The target is a four helix bundle protein from Negativicutes.

Target sequence: MSRAATSVASNIAEGQSRGSAKDFIRFLYISNGSVAEIQTQLIICVEYGYLMQEDIDVAMDLAIQTAKMLNSLIKTIKIRNGMK

Starting minibinder sequence: MSERERQRALEREKKRLLKLVQEKFQDFQDAMDKADEPGDDQRRGRALLEFAMVLAEYKEVEEAMAQ

Folding the sequences together gives this model.
Amino acid sequence: MSRAATSVASNIAEGQSRGSAKDFIRFLYISNGSVAEIQTQLIICVEYGYLMQEDIDVAMDLAIQTAKMLNSLIKTIKIRNGMK
Amino acid sequence: MSERERQRALEREKKRLLKLVQEKFQDFQDAMDKADEPGDDQRRGRALLEFAMVLAEYKEVEEAMAQ
Repeated sequence: MSRAATSVASNIAEGQSRGSAKDFIRFLYISNGSVAEIQTQLIICVEYGYLMQEDIDVAMDLAIQTAKMLNSLIKTIKIRNGMK
Repeated sequence: MSERERQRALEREKKRLLKLVQEKFQDFQDAMDKADEPGDDQRRGRALLEFAMVLAEYKEVEEAMAQ
């Protein structure tokens, strides 16, 4: 679980250190994949009885918010650079 | 440090991190709302990175509480 959360930040940082919009977007997509992994891991933990739903509510909300922020930035970069 | 004290300290840290999340989210929203200028994508990326770092800290605290 923590590896996926660390990967979200590390891939944003990696994309930011590159010099091109294409590379930045690529690493933002990779970060979004790590967010989806967190969401899946939380669902599985509740489904198998390792956690209660209320135990994951805050972490799930944060993961969803992170995904929305990633998607918003990707969209903005694409529009600014005339990409599809 | 007793287990009760450790859990109270971790709970305080979770509350601090949740407040910081709100601040970093607002910083990101402000960065997205500014007029388009050179460097805006880098500024927006930095704000998102700061939010993602708080997410990683929050997950670390969650894991520590589960131990």

All structures and outcomes here are computed rather than measured, with each effect drawn from a comparison of predicted interfaces.

What is the expected binding outcome of p.Asp41Glu/p.Tyr58His?

Result: Probably much weaker binding. In the parent sequence, binder Asp41 forms a salt bridge with target Arg80, while binder Tyr58 rests against target Val58, Ala59 and Leu62. Histidine may be too small and polar for that greasy patch, but the design has no reliable bound structure, and the two effects cannot be separated.

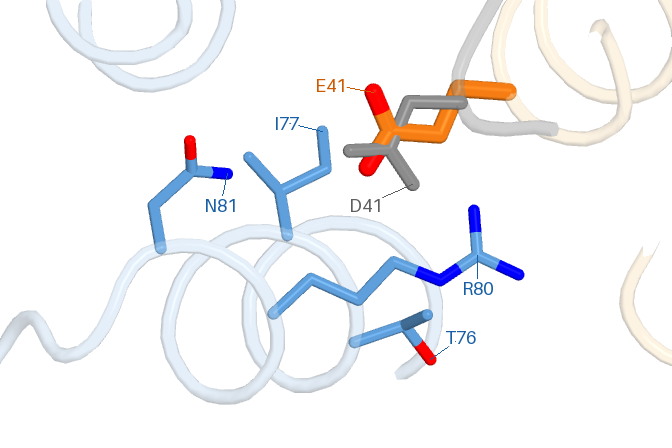
Binder p.Asp41Glu near target Ile77 and Arg80, with the old side chain gray, the new one orange and target residues blue. Throughout, dashed lines are the polar contacts of just the one model drawn; the description keeps to bonds found in a majority of the models.

Suppose p.Asp40Thr/p.Leu48Met were present. Would this become a poorer binder?

Result: Yes, a far poorer one is predicted. Binder Asp40 only grazes target Arg80, whereas binder Leu48 nestles against target Ile12, Met69 and Leu70. Flexible methionine may fit there less well than branched leucine, though either replacement could be responsible.

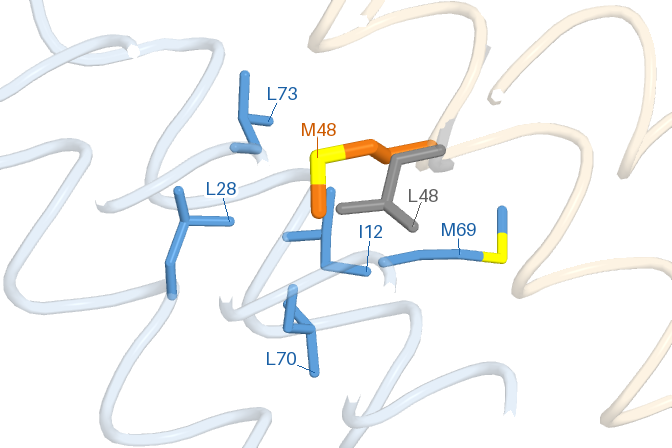
Binder p.Leu48Met, overlaid on the parent pose, near target Ile12, Met69 and Leu70.

Would p.Tyr58Leu help or hurt the interaction?

Result: Hurt, and badly, in the prediction. Leucine keeps this second-helix position hydrophobic, yet the binder can no longer be placed with confidence. Covering target Val58, Ala59 and Leu62 seems to take the reach and broad ring of tyrosine.

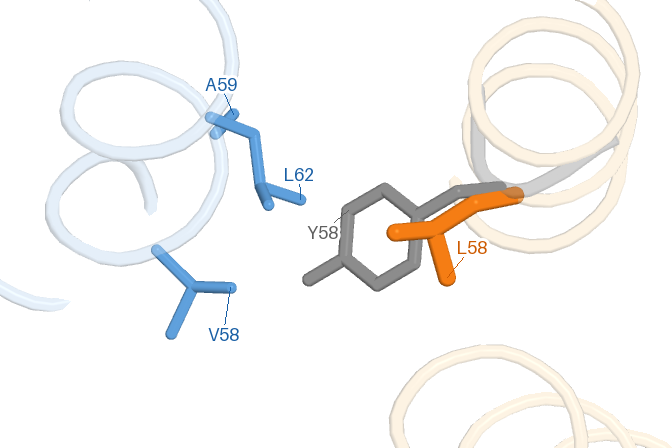
Binder p.Tyr58Leu beside target Val58, Ala59 and Leu62.

What should we expect from p.Phe51Leu?

Result: Probably greatly diminished binding. Phe51, midway along the binder's second helix, lies against target Gln65, Thr66 and Met69. No dependable pose emerges with leucine, which is presumably too small to span those residues.

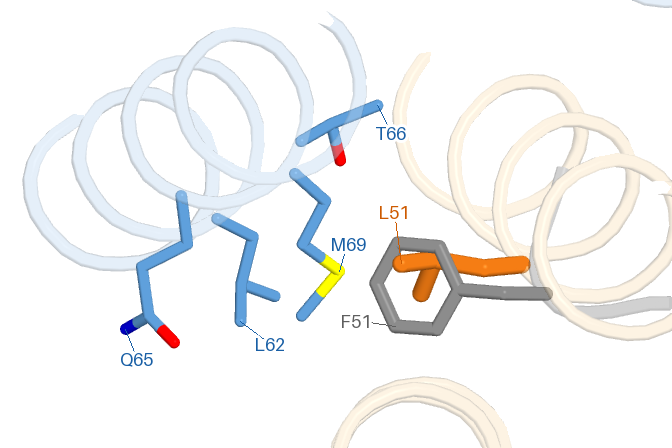
Binder p.Phe51Leu beside target Leu62, Gln65, Thr66 and Met69.

Suppose the binder carried p.Met32Lys. Would it bind less well?

Result: Yes, predicted binding falls sharply. Met32, on the binder's first helix, contacts target Ser72, Leu73 and Thr76. Lysine is also long and flexible, but its charge is likely costly to shield from water beside a leucine.

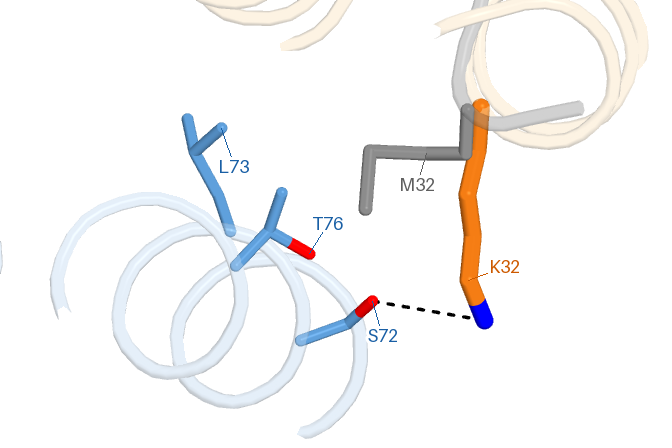
Binder p.Met32Lys facing target Ser72, Leu73 and Thr76.

Would p.Arg44Trp/p.Ala52Leu help or hurt?

Result: Hurt, by a wide computed margin. Binder Arg44 leans on target Leu73, close to the like charge of target Arg80, and binder Ala52 meets target Ala9. Any relief from charge repulsion appears to be outweighed, perhaps by excess bulk at one or both sites.

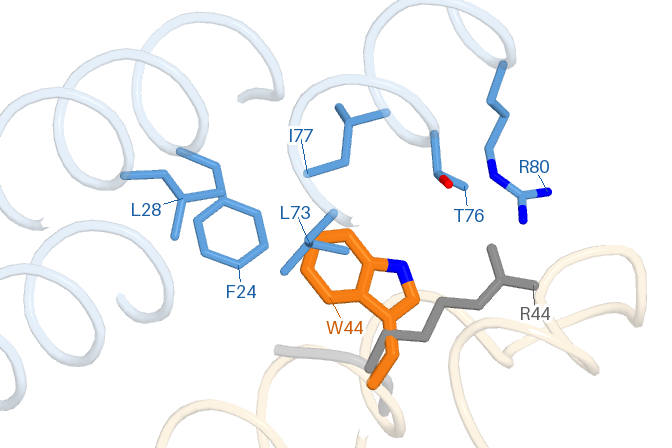
Binder p.Arg44Trp, overlaid on the parent pose, near target Leu73, Ile77 and Arg80.

What is the expected outcome of p.Ala52Trp?

Result: Probably far weaker binding. The contact between binder Ala52 and target Ala9 pairs two tiny side chains, suggesting that the helices approach closely. Tryptophan would plausibly force them apart, and this design finds no convincing pose.

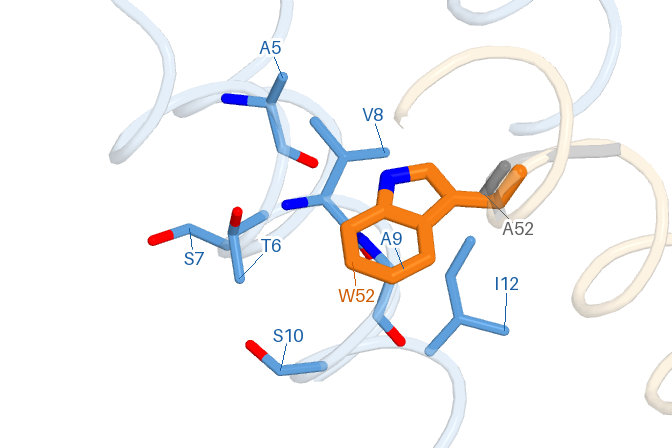
Binder p.Ala52Trp, overlaid on the parent pose, near target Val8, Ala9 and Ile12.

Suppose p.Arg46Lys were present. Would binding suffer?

Result: No, it is predicted to be about as good as before. Both side chains are positive, and both merely brush target Gln16. A backbone hydrogen bond appears between binder Glu37 and target Arg80 without evident benefit, so the starting design remains the parent sequence.

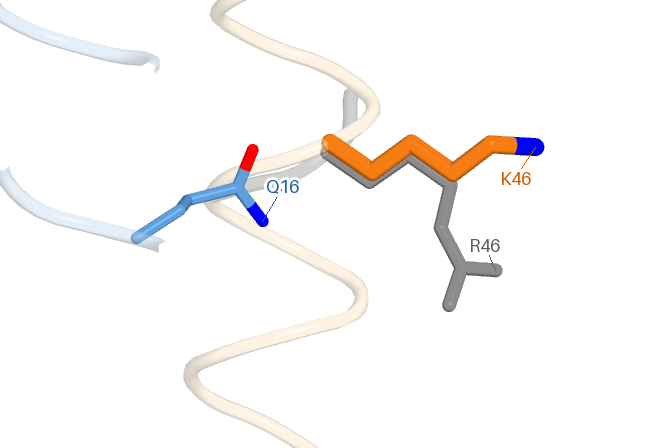
Binder p.Arg46Lys beside target Gln16.

Would p.Asp36Thr/p.Ala52Gly help or hurt the interaction?

Result: Hurt, with a large predicted loss. Threonine lacks the charge that lets Asp36, in the binder's loop, pair with target Arg80. Glycine removes the methyl group facing target Ala9 and tends to loosen helices. Either replacement could account for the drop.

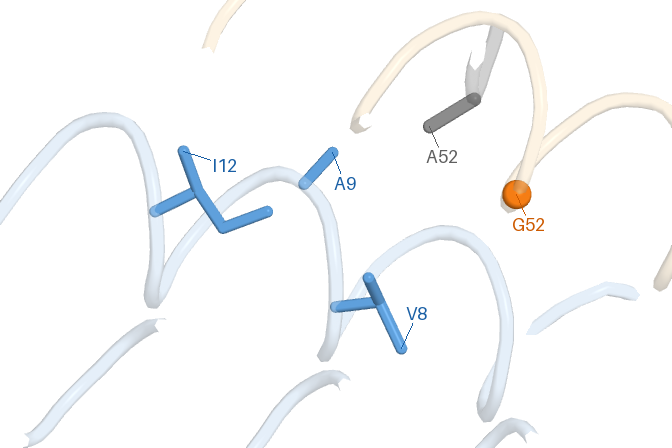
Binder p.Ala52Gly facing target Val8, Ala9 and Ile12.

What is the expected outcome of p.Asp41Glu alone?

Result: Probably diminished binding. Binder Asp41 sits against target Ile77 and Arg80, forming a salt bridge with the latter. Glutamate keeps the charge but loses the bridge, only skimming target Phe24, Ile77, Arg80 and Asn81. One extra carbon apparently misplaces the acid. The loss is milder than with p.Asp41Glu/p.Tyr58His, implying that histidine adds harm of its own.

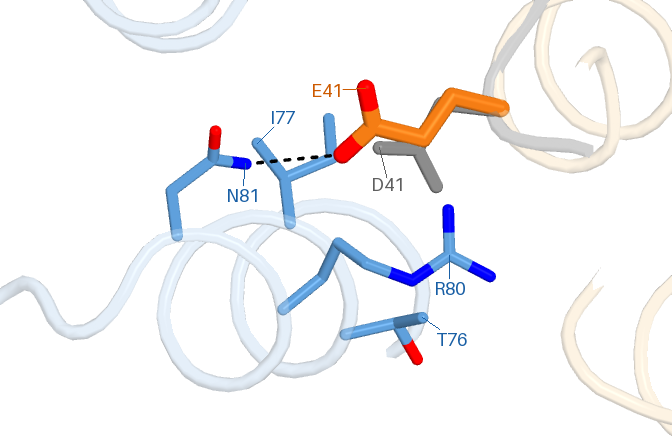
Binder p.Asp41Glu near target Thr76, Ile77, Arg80 and Asn81.

Suppose p.Phe51Trp were present. Would this become a poorer binder?

Result: No, a better one, as modelled. Tryptophan keeps the contacts with target Gln65 and Met69, reaches target Leu62 and forms a hydrogen bond with target Thr66. Its larger ring system and NH donor seem to suit this partly polar surface, even though binder Val21 eases away from target Leu62. This design becomes the parent sequence.

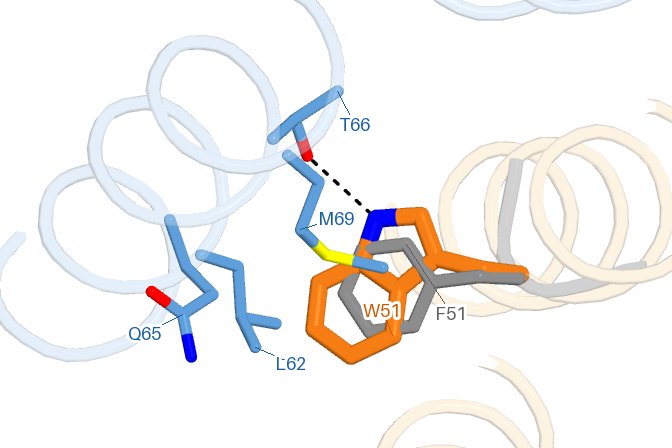
Binder p.Phe51Trp beside target Leu62, Gln65, Thr66 and Met69.

Would p.Lys59Leu help or hurt?

Result: Help, according to the prediction. Late in the binder's second helix, Lys59 touches target Ala5, whereas leucine settles against target Met1, Ser2 and Ile38, a setting that likely prefers a nonpolar group. Target Asp55 also gains a salt bridge with binder Lys14, along with a like-charged neighbor in binder Glu62. The replacement is carried forward.

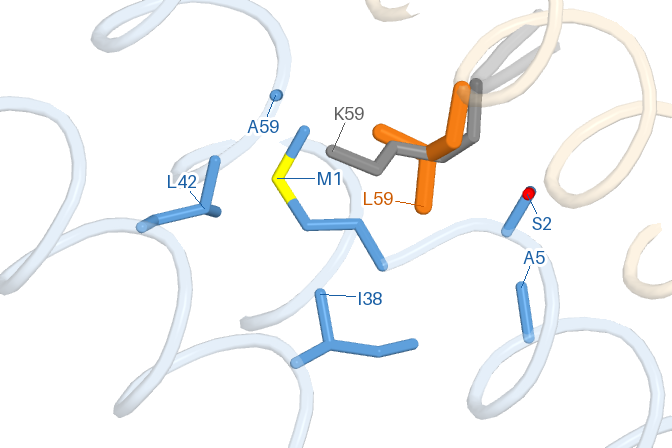
Binder p.Lys59Leu among target Met1, Ser2, Ala5 and Ile38.

What should we expect from p.Gln42Thr?

Result: Probably unchanged binding. Binder Gln42 lies against target Gln16 and makes both side-chain and backbone hydrogen bonds to it. Threonine retains only the backbone bond, suggesting that the glutamine side chain adds little. The parent sequence keeps Gln42.

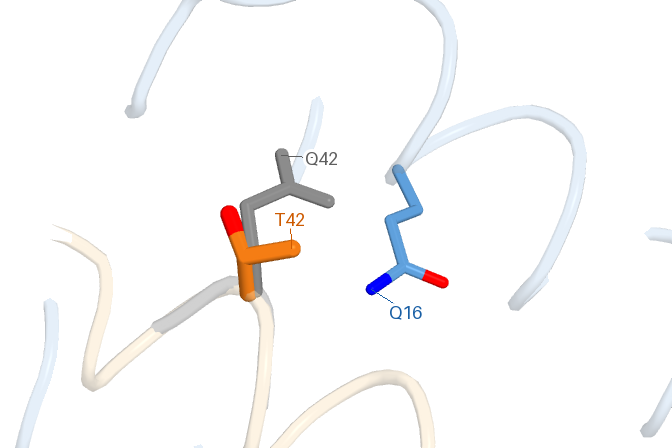
Binder p.Gln42Thr beside target Gln16.

Suppose the binder carried p.Phe28Leu/p.Gln42Ala. Would it bind less well?

Result: Yes, much less well in the prediction. The design gives up both the first-helix ring that covers target Met69 and the side chain that bonds to target Gln16. Tolerance of threonine at binder position 42 casts suspicion on p.Phe28Leu, but neither replacement is tested alone.

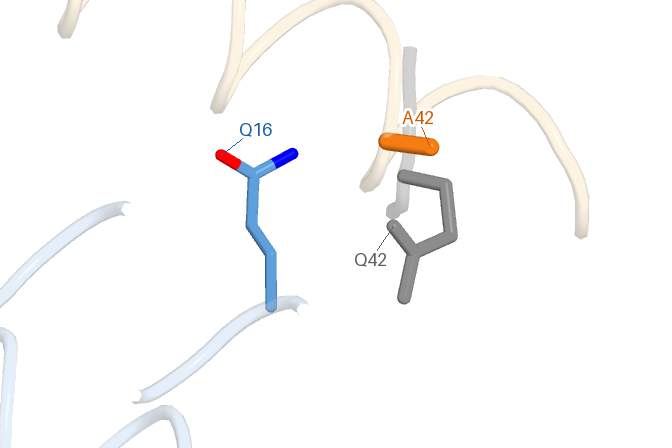
Binder p.Gln42Ala beside target Gln16.

Would p.Leu49Glu help or hurt the interaction?

Result: Neither, really, as computed. Binder Leu49 contacts target Ala9 and Ala13, while glutamate contacts target Ala9 and Ile12, and binder Ala52 picks up target Val8. Glutamate's carbon stem may supply enough packing while its charge stays in water. The replacement is not kept.

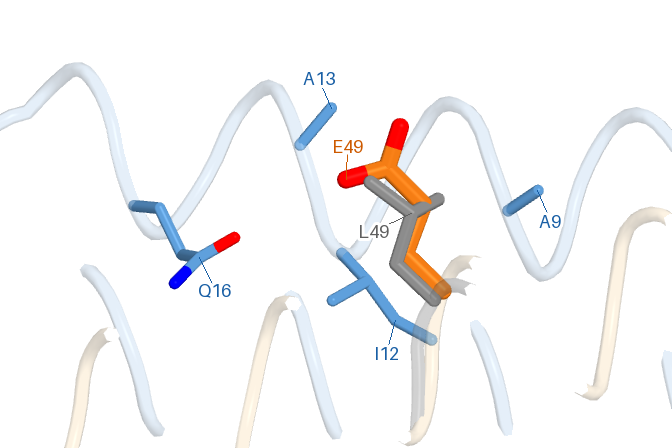
Binder p.Leu49Glu near target Ala9, Ile12, Ala13 and Gln16.

What is the expected binding outcome of p.Val21Leu/p.Glu62Leu?

Result: Probably improved binding. Binder Leu21 makes full contact with target Leu62, which valine scarcely reaches. At binder position 62, leucine stays against target Asp55 without glutamate's like charge. Binder Ala52 and Ala66 gain target Val8 and Tyr50, respectively, while binder Tyr58 loses target Val58. Fuller packing, reduced repulsion or both may explain the gain, and both replacements join the parent sequence.

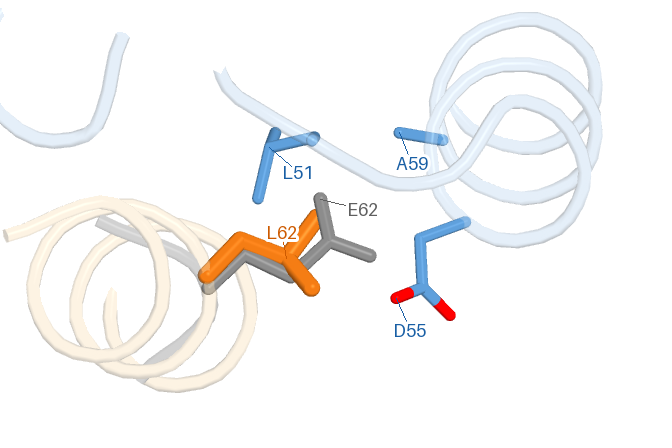
Binder p.Glu62Leu near target Leu51, Asp55 and Ala59.

Suppose p.Phe25Asn were present. Would this become a poorer binder?

Result: No, it is expected to be about as good. Phe25, on the binder's first helix, touches target Gln65 and Met69. Asparagine keeps only the latter contact, and binder Gln42 draws closer to target Gln16. The contacts do not really explain why this ring is dispensable. The parent sequence stays as it is.

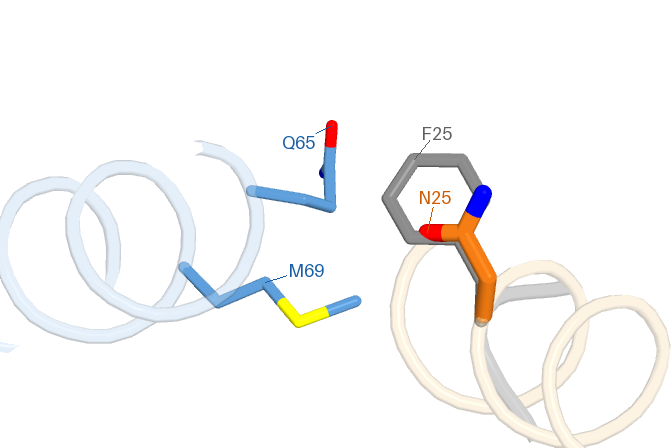
Binder p.Phe25Asn facing target Gln65 and Met69.

The best design overall carries p.Val21Leu/p.Phe51Trp/p.Lys59Leu/p.Glu62Leu. Its interface is confidently modelled, and it is predicted to bind far better than the starting design.

Final sequence: MSERERQRALEREKKRLLKLLQEKFQDFQDAMDKADEPGDDQRRGRALLEWAMVLAEYLEVLEAMAQ

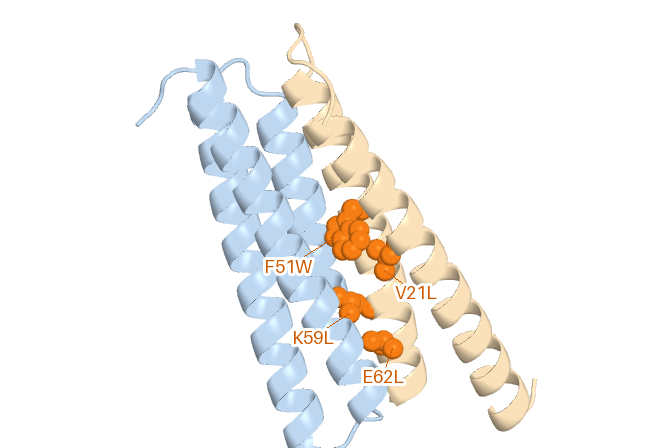
The final complex, with the target pale blue, the binder pale orange and the side chains that differ from the start as orange spheres.

For this target, the predictions favor a hydrophobic binder face with carefully sized side chains. Large aromatics do best at binder positions 51 and 58: tryptophan to cover target Leu62, Gln65 and Met69 and bond to target Thr66, and tyrosine beside target Leu62. Leucine is favored at binder position 59 and, as a pair, at 21 and 62. Binder Met32 and the small Ala52 are worth keeping, as are Phe28 and Leu48, although the evidence for those two comes from paired replacements.

Around target Arg80, the predictions favor short acids, most clearly binder Asp41 and possibly Asp36. Binder positions 25, 42, 46 and 49 each tolerate the single replacement tried. The binder changes to avoid are leucine in place of the rings at 51 or 58, lysine at 32, a bulky side chain at 52 and a longer acid at 41.